The target is ribosomal RNA large subunit methyltransferase H from Bacillota.

Target sequence: MKITIVCAGKIKEKYLRDGIAEYEKRLRPYADLRTIEITEERMKDKPSAAEKTETIRREGERLAAQVPQGAYIIVLDVGGAALSSEELSAKIDHLAVTGESHIVFLIGGPFGLADELRYRADLRLSFSHFTFPHQLIRLFLLEQIYRSFKISRGEPYHL

Starting minibinder: RRSRKEEIYEELIEEFLEMFEENKKDYDEVEEDGENGEKKEKLIEALLELVSEFRDFLQEMAKSR

All structures and outcomes here are computed predictions, and none has been tested experimentally.

The first step is E31D/R55M/Q59E. Binder R55 hydrogen-bonds to target L83 and Q144 but sits near the positive R147, binder Q59 hydrogen-bonds to target S85, and binder E31 has no lasting contact. This variant is predicted to bind more strongly than the start, so it becomes the template, the design that further mutations build on. M55 lies against target F127 and F140, while E59 keeps the S85 bonds and forms a salt bridge with target R147, despite the nearby E86. Trading charge repulsion for hydrophobic contact probably helps, though no single mutation can take the credit.

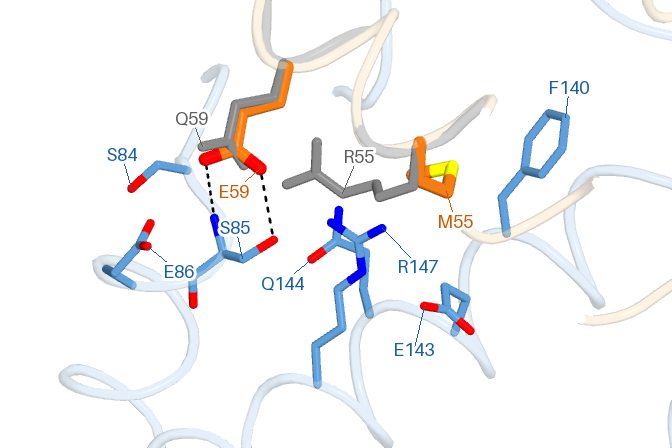
R55M/Q59E by target S85, F140 and R147, with old side chains gray, new ones orange and target residues blue. Only one of the repeated predictions is pictured each time, with dashes for its possible hydrogen bonds; a bond that most other predictions lack is treated as absent in the text.

Next is Y27L/F54L/M61Q. Binder Y27 rests on target K14 and Y15 and hydrogen-bonds to D18, F54 touches target F132 and F140, and M61 touches target F130. The predicted effect on binding is a large reduction. L27 keeps only Y15 and L54 only F140, while Q61 still reaches F130. The leucines probably cannot cover the surface that the rings did.

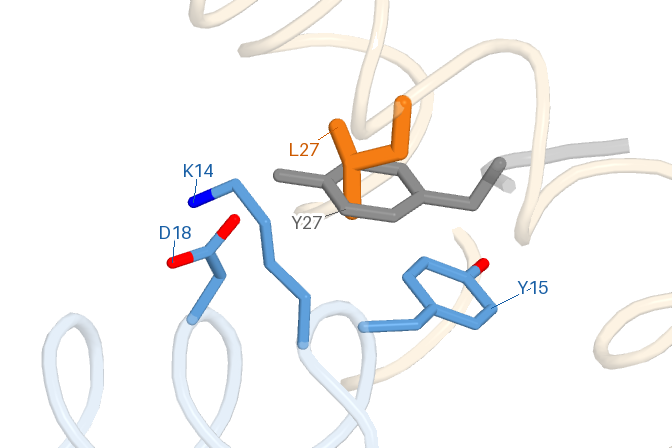
Y27L by target K14, Y15 and D18.

Y9F/Y27P/L47K changes binder Y27 again, along with Y9, which touches target F130, and L47, which touches target Y15. On this prediction, binding would be much weaker. F9 adds target S128 and F132, but P27 loses its contacts and K47 only grazes Y15. Proline may disturb the first helix, and lysine may suit this hydrophobic spot poorly.

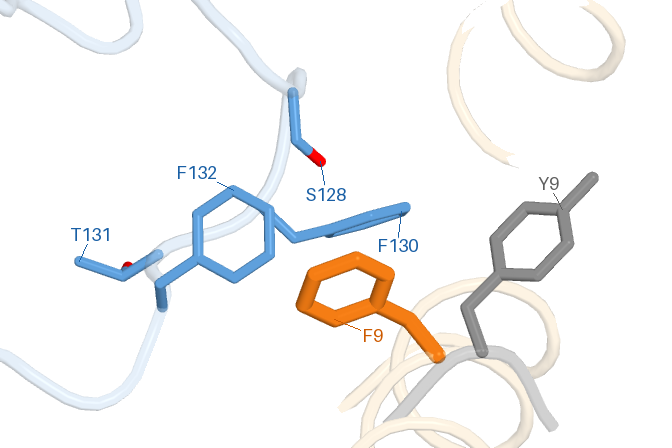
Y9F by target S128, F130 and F132, with the old binder laid onto the new pose.

In K24M/V51N/A62S, binder K24 starts with a salt bridge to target E13, V51 sits against target L139, F140 and E143, and A62 skims target A82. The variant's modelled binding is weaker than the template's. M24 loses the bridge, S62 changes little, and N51 hydrogen-bonds to target Y23 and the L139 backbone but leaves F140. A polar amide may be costly in such greasy surroundings, even with hydrogen-bond partners.

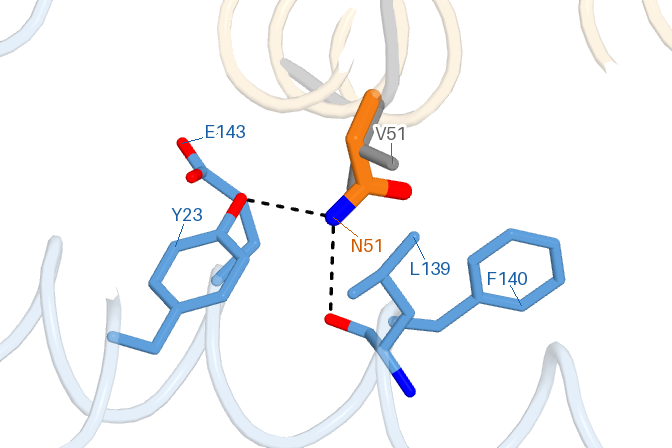
V51N by target Y23, L139, F140 and E143.

L47R/L48R/F54I replaces binder L47 on target Y15, L48 on target G19, E22, Y23 and R26, and F54 on target F132 and F140. Against the template, the computed effect is a large loss of binding. The binder cannot be placed reliably, so there are no new contacts to read. Adjacent arginines plausibly spoil the hydrophobic face of the second helix.

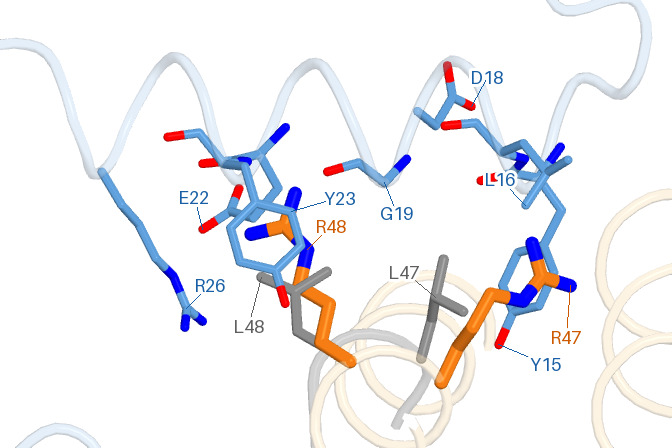
L47R/L48R by target Y15, E22, Y23 and R26, with the variant laid onto the template's pose.

F16L/K24R/M55I alters binder F16 on target F140, K24 on target E13 and Y15, and M55 on target F127, F140, E143 and Q144. The prediction leaves binding about the same. L16 loses contact, R24 preserves the salt bridge, and I55 trades target F127 for R147. Keeping each side chain's chemical character probably limits the effect.

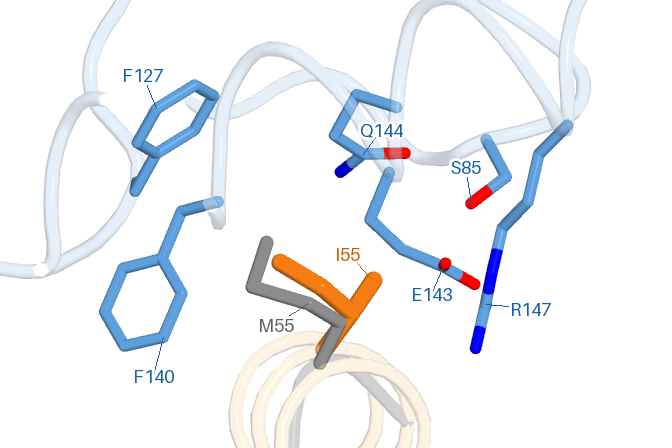
M55I by target F127, F140, Q144 and R147.

With E10D/F20Y, the outgoing binder residues are E10, on target F130, and F20, on target Y15, L16 and L136. The variant is expected to bind about as strongly as the template. D10 falls out of contact, while Y20 keeps Y15 and hydrogen-bonds to target E13. Neither original side chain seems essential.

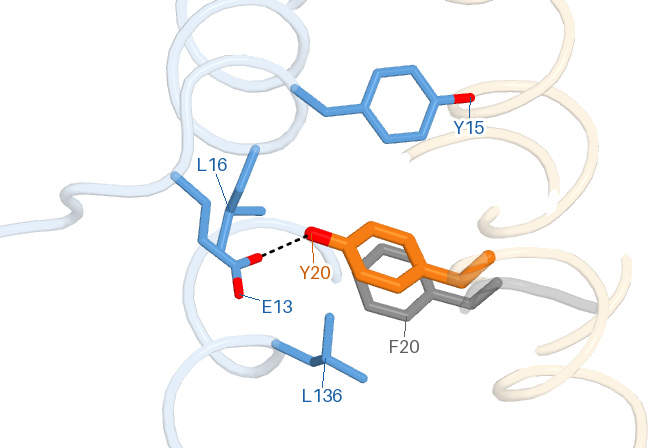
F20Y by target E13, Y15, L16 and L136.

E49M/D56S removes two binder acids: E49 brushes target L159, and D56 has a salt bridge to target R147 and a hydrogen bond to H158. The predicted effect is roughly neutral. M49 has no lasting contact, and S56 hydrogen-bonds to R147, which may partly replace the bridge.

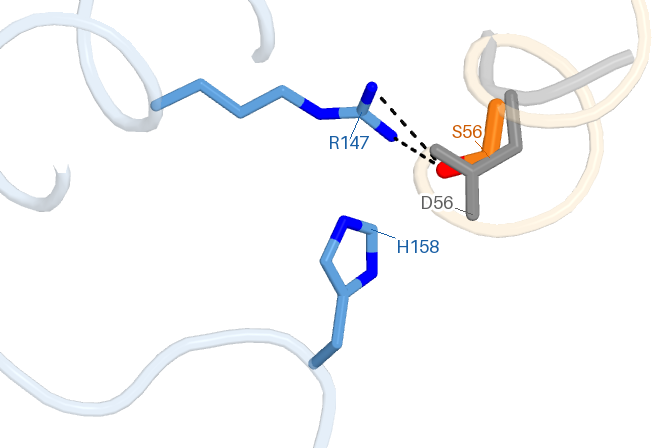
D56S by target R147 and H158.

F20I/M61V changes binder F20, on target Y15, L16 and L136, and M61, on target F130. On this prediction, the pair would strengthen binding, and it becomes the new template. Both new side chains only skim the target, while binder L47 gains target L16. Smaller neighbors might let the helices settle better, but the contacts do not really explain the gain.

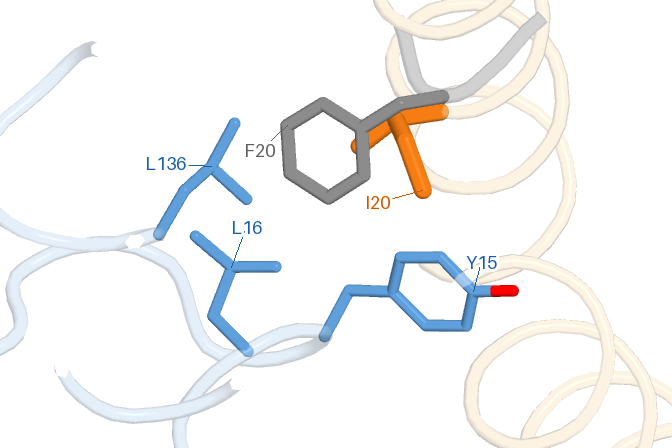
F20I by target Y15, L16 and L136.

K24A/L47A/S52N involves binder K24, paired with target E13, L47, on target Y15 and L16, and S52, hydrogen-bonded to target E143, R147 and H158. Modelled binding is about as strong as in the new template. Both alanines still touch Y15, and N52 hydrogen-bonds to target E143, R147 and Y157 and leans on L159. Either the E13 salt bridge and the leucine's bulk are dispensable, or N52 compensates.

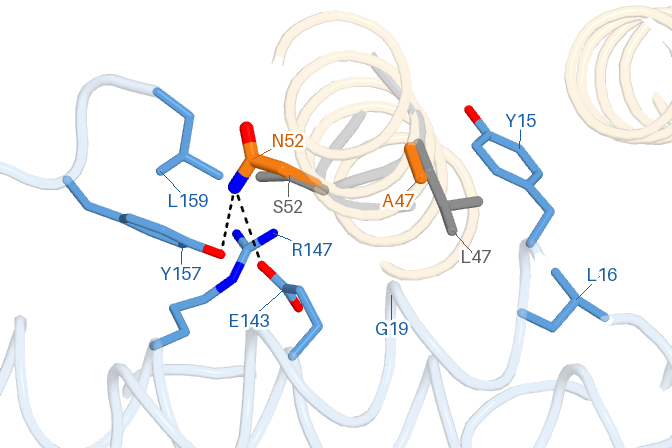
S52N/L47A by target Y15, E143, R147 and Y157.

I13R/L17F/L48D swaps binder I13 on target F130 and F132, L17 on target P133, and L48 on the target helix carrying E22 and Y23. The effect on predicted binding is a steep drop. The pose shifts, with R13 keeping only F132 and F17 moving to target L136. D48 hydrogen-bonds to target Y23 and Y157 and pairs with R26, but these bonds may not repay the cost of burying charge.

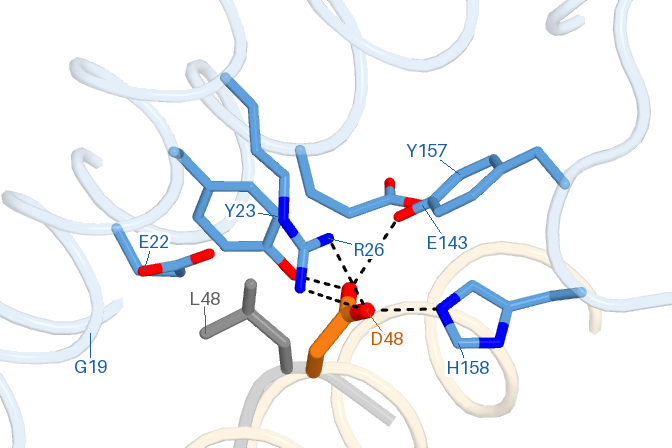
L48D by target E22, Y23, R26 and Y157.

In K24Y/L58I, binder K24 starts on target E13 and Y15, and L58 on target F132. As computed, the pair would make binding much weaker. Y24 keeps only Y15, I58 loses F132, and binder Y9 comes off target F130. Since the K24A variant tolerates losing E13, bulk at 24 or the altered branching at 58 is a likelier cause than the missing bridge.

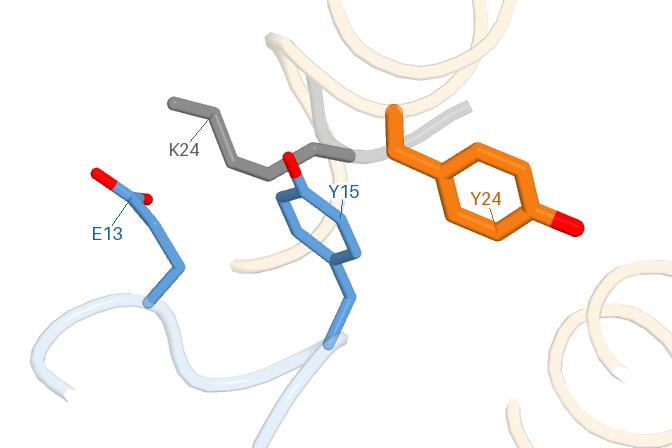
K24Y by target E13 and Y15.

K24H/A46I/D56E changes the binder's salt-bridge partners for target E13 and R147, plus A46, which grazes target Y15. Predicted binding is far weaker than the template's. H24 touches only Y15, I46 has no stable contact, and E56 hardly meets R147. Keeping the charge at 56 may matter less than geometry, since the shorter serine still bonds to R147.

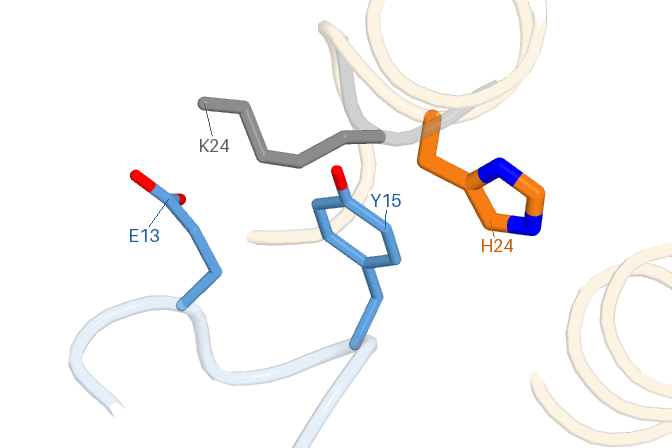
K24H by target E13 and Y15.

E10L/G37E mutates binder E10, now only brushing target F130, and G37, which makes no lasting contact. The expected effect on binding is about neutral. L10 settles against F130 and E37 stays out of contact, suggesting that extra packing at this edge adds little.

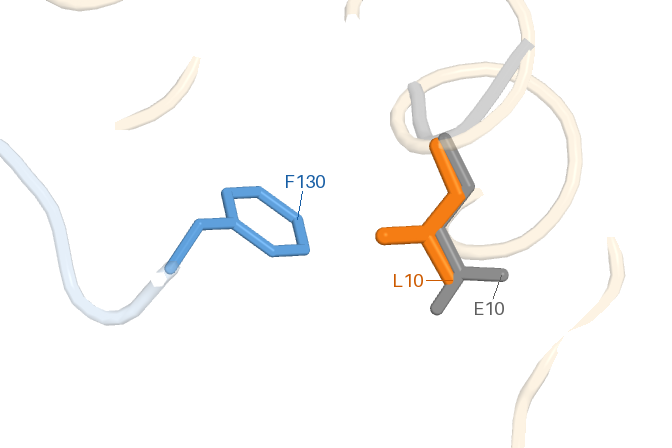
E10L by target F130.

K24N/M55Y replaces binder K24 on target E13 and Y15, and M55 on target F127, F140, E143 and Q144. On this prediction, binding would weaken sharply. N24 hydrogen-bonds to E13, and Y55 hydrogen-bonds to Q144 but loses F140. That resembles the original arginine, hinting that large, polar-tipped side chains fit position 55 poorly.

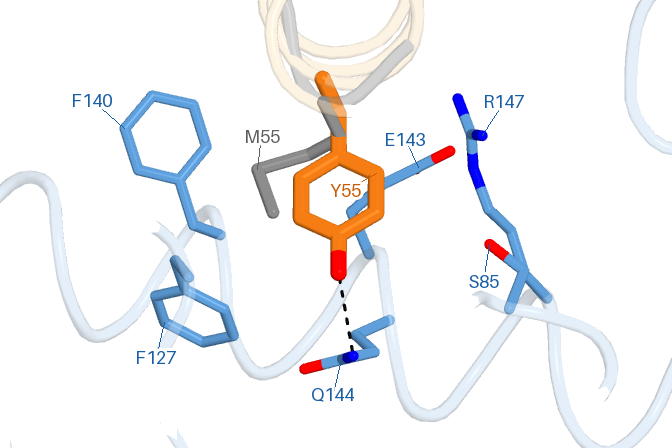
M55Y by target F127, F140, Q144 and R147.

For N23V/L48F, binder N23 starts on target Y15, and L48 on target G19, E22, Y23 and R26. The variant's computed binding roughly matches the template's. V23 loses contact, while F48 covers the same residues as leucine, so this site apparently accepts a larger hydrophobic group.

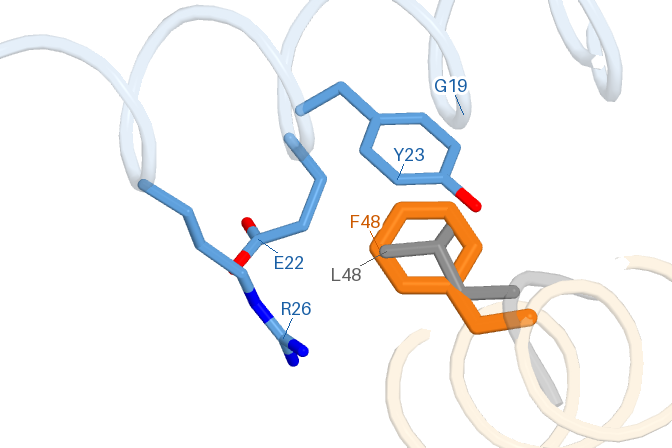
L48F by target G19, E22, Y23 and R26.

V51F/S52E alters binder V51, against target L139, F140 and E143, and S52, hydrogen-bonded to target E143, R147 and H158. The predicted effect is a reduction in binding. F51 reaches target L136, both positions lose E143, and binder L58 leaves target F132. The ring may crowd the interface, and the glutamate may be repelled by E143.

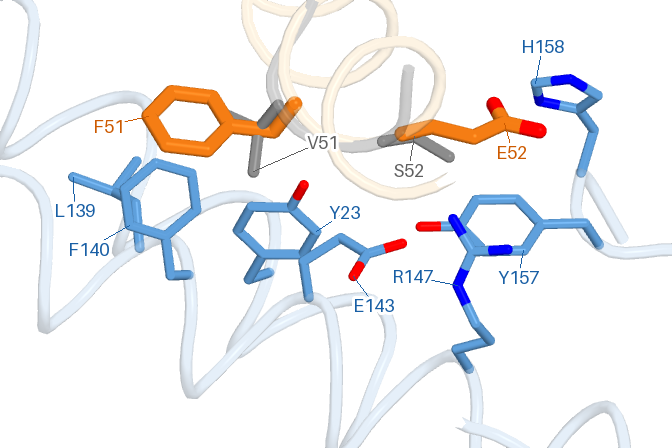
V51F/S52E by target L139, F140, E143 and H158.

Y9E/F16Y/K24G changes binder Y9 on target F130, F16 on target F140, and K24 on target E13 and Y15. As modelled, it would make binding weaker. E9 still touches F130, Y16 loses F140, and G24 scarcely reaches Y15. The F16L variant loses F140 without penalty, so glycine loosening the helix or a charge beside F130 seems a likelier explanation.

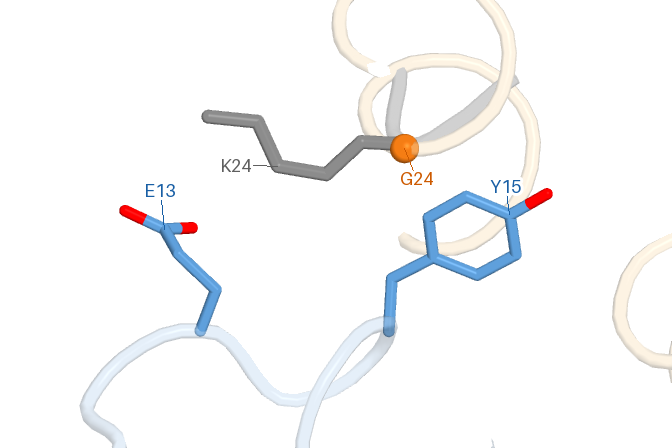
K24G by target E13 and Y15.

Y27F/L48A mutates binder Y27, on target K14, Y15 and D18, and L48, on target G19, E22, Y23 and R26. This variant is predicted to bind more weakly than the template. F27 loses K14 and the hydrogen bond to D18, and A48 keeps only Y23. The missing hydroxyl and the thinner packing could each contribute.

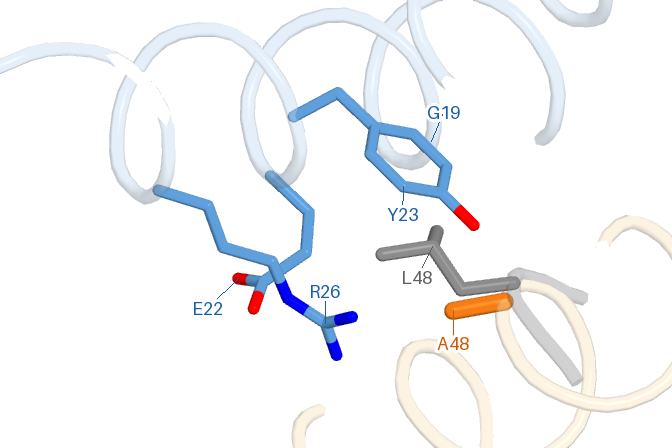
L48A by target G19, E22, Y23 and R26.

The best design overall by predicted binding carries F20I/E31D/R55M/Q59E/M61V, and its interface is modelled with confidence.

Final sequence: RRSRKEEIYEELIEEFLEMIEENKKDYDEVDEDGENGEKKEKLIEALLELVSEFMDFLEEVAKSR

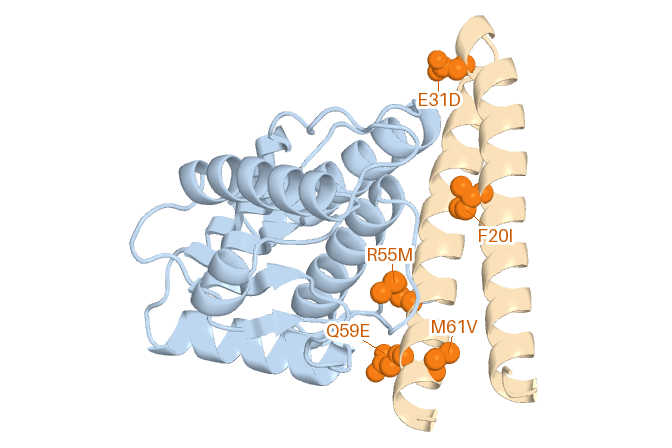
The final complex, with the target pale blue, the binder pale orange and side chains that differ from the start as orange spheres.

The predictions favor a hydrophobic stripe along the binder's second helix. I44 and a leucine or phenylalanine at 48 cover the target helix around G19 and E22. A compact V51 meets target L139 and F140, F54 and L58 cover target F132, and methionine or isoleucine at 55 reaches target F140. Beside the stripe, they favor short polar side chains facing target R147 (serine or asparagine at 52, aspartate or serine at 56), with E59 bonding to target S85.

On the first helix, they favor Y27, whose ring and hydroxyl suit target Y15 and D18, with Y9 and I13 on target F130. Binder positions 20 and 61 do well with smaller hydrophobic residues, and 24 accepts lysine, arginine or alanine.

Because the mutations come in groups, the warnings are inferences. The predictions argue against charge at binder 13, 47 or 48, alanine at 48, a polar or bulky residue at 51, glutamate at 52 or 56, tyrosine at 55, and replacing Y27, F54 or L58. Variants with methionine, tyrosine, histidine, asparagine or glycine at 24 also all lose predicted binding.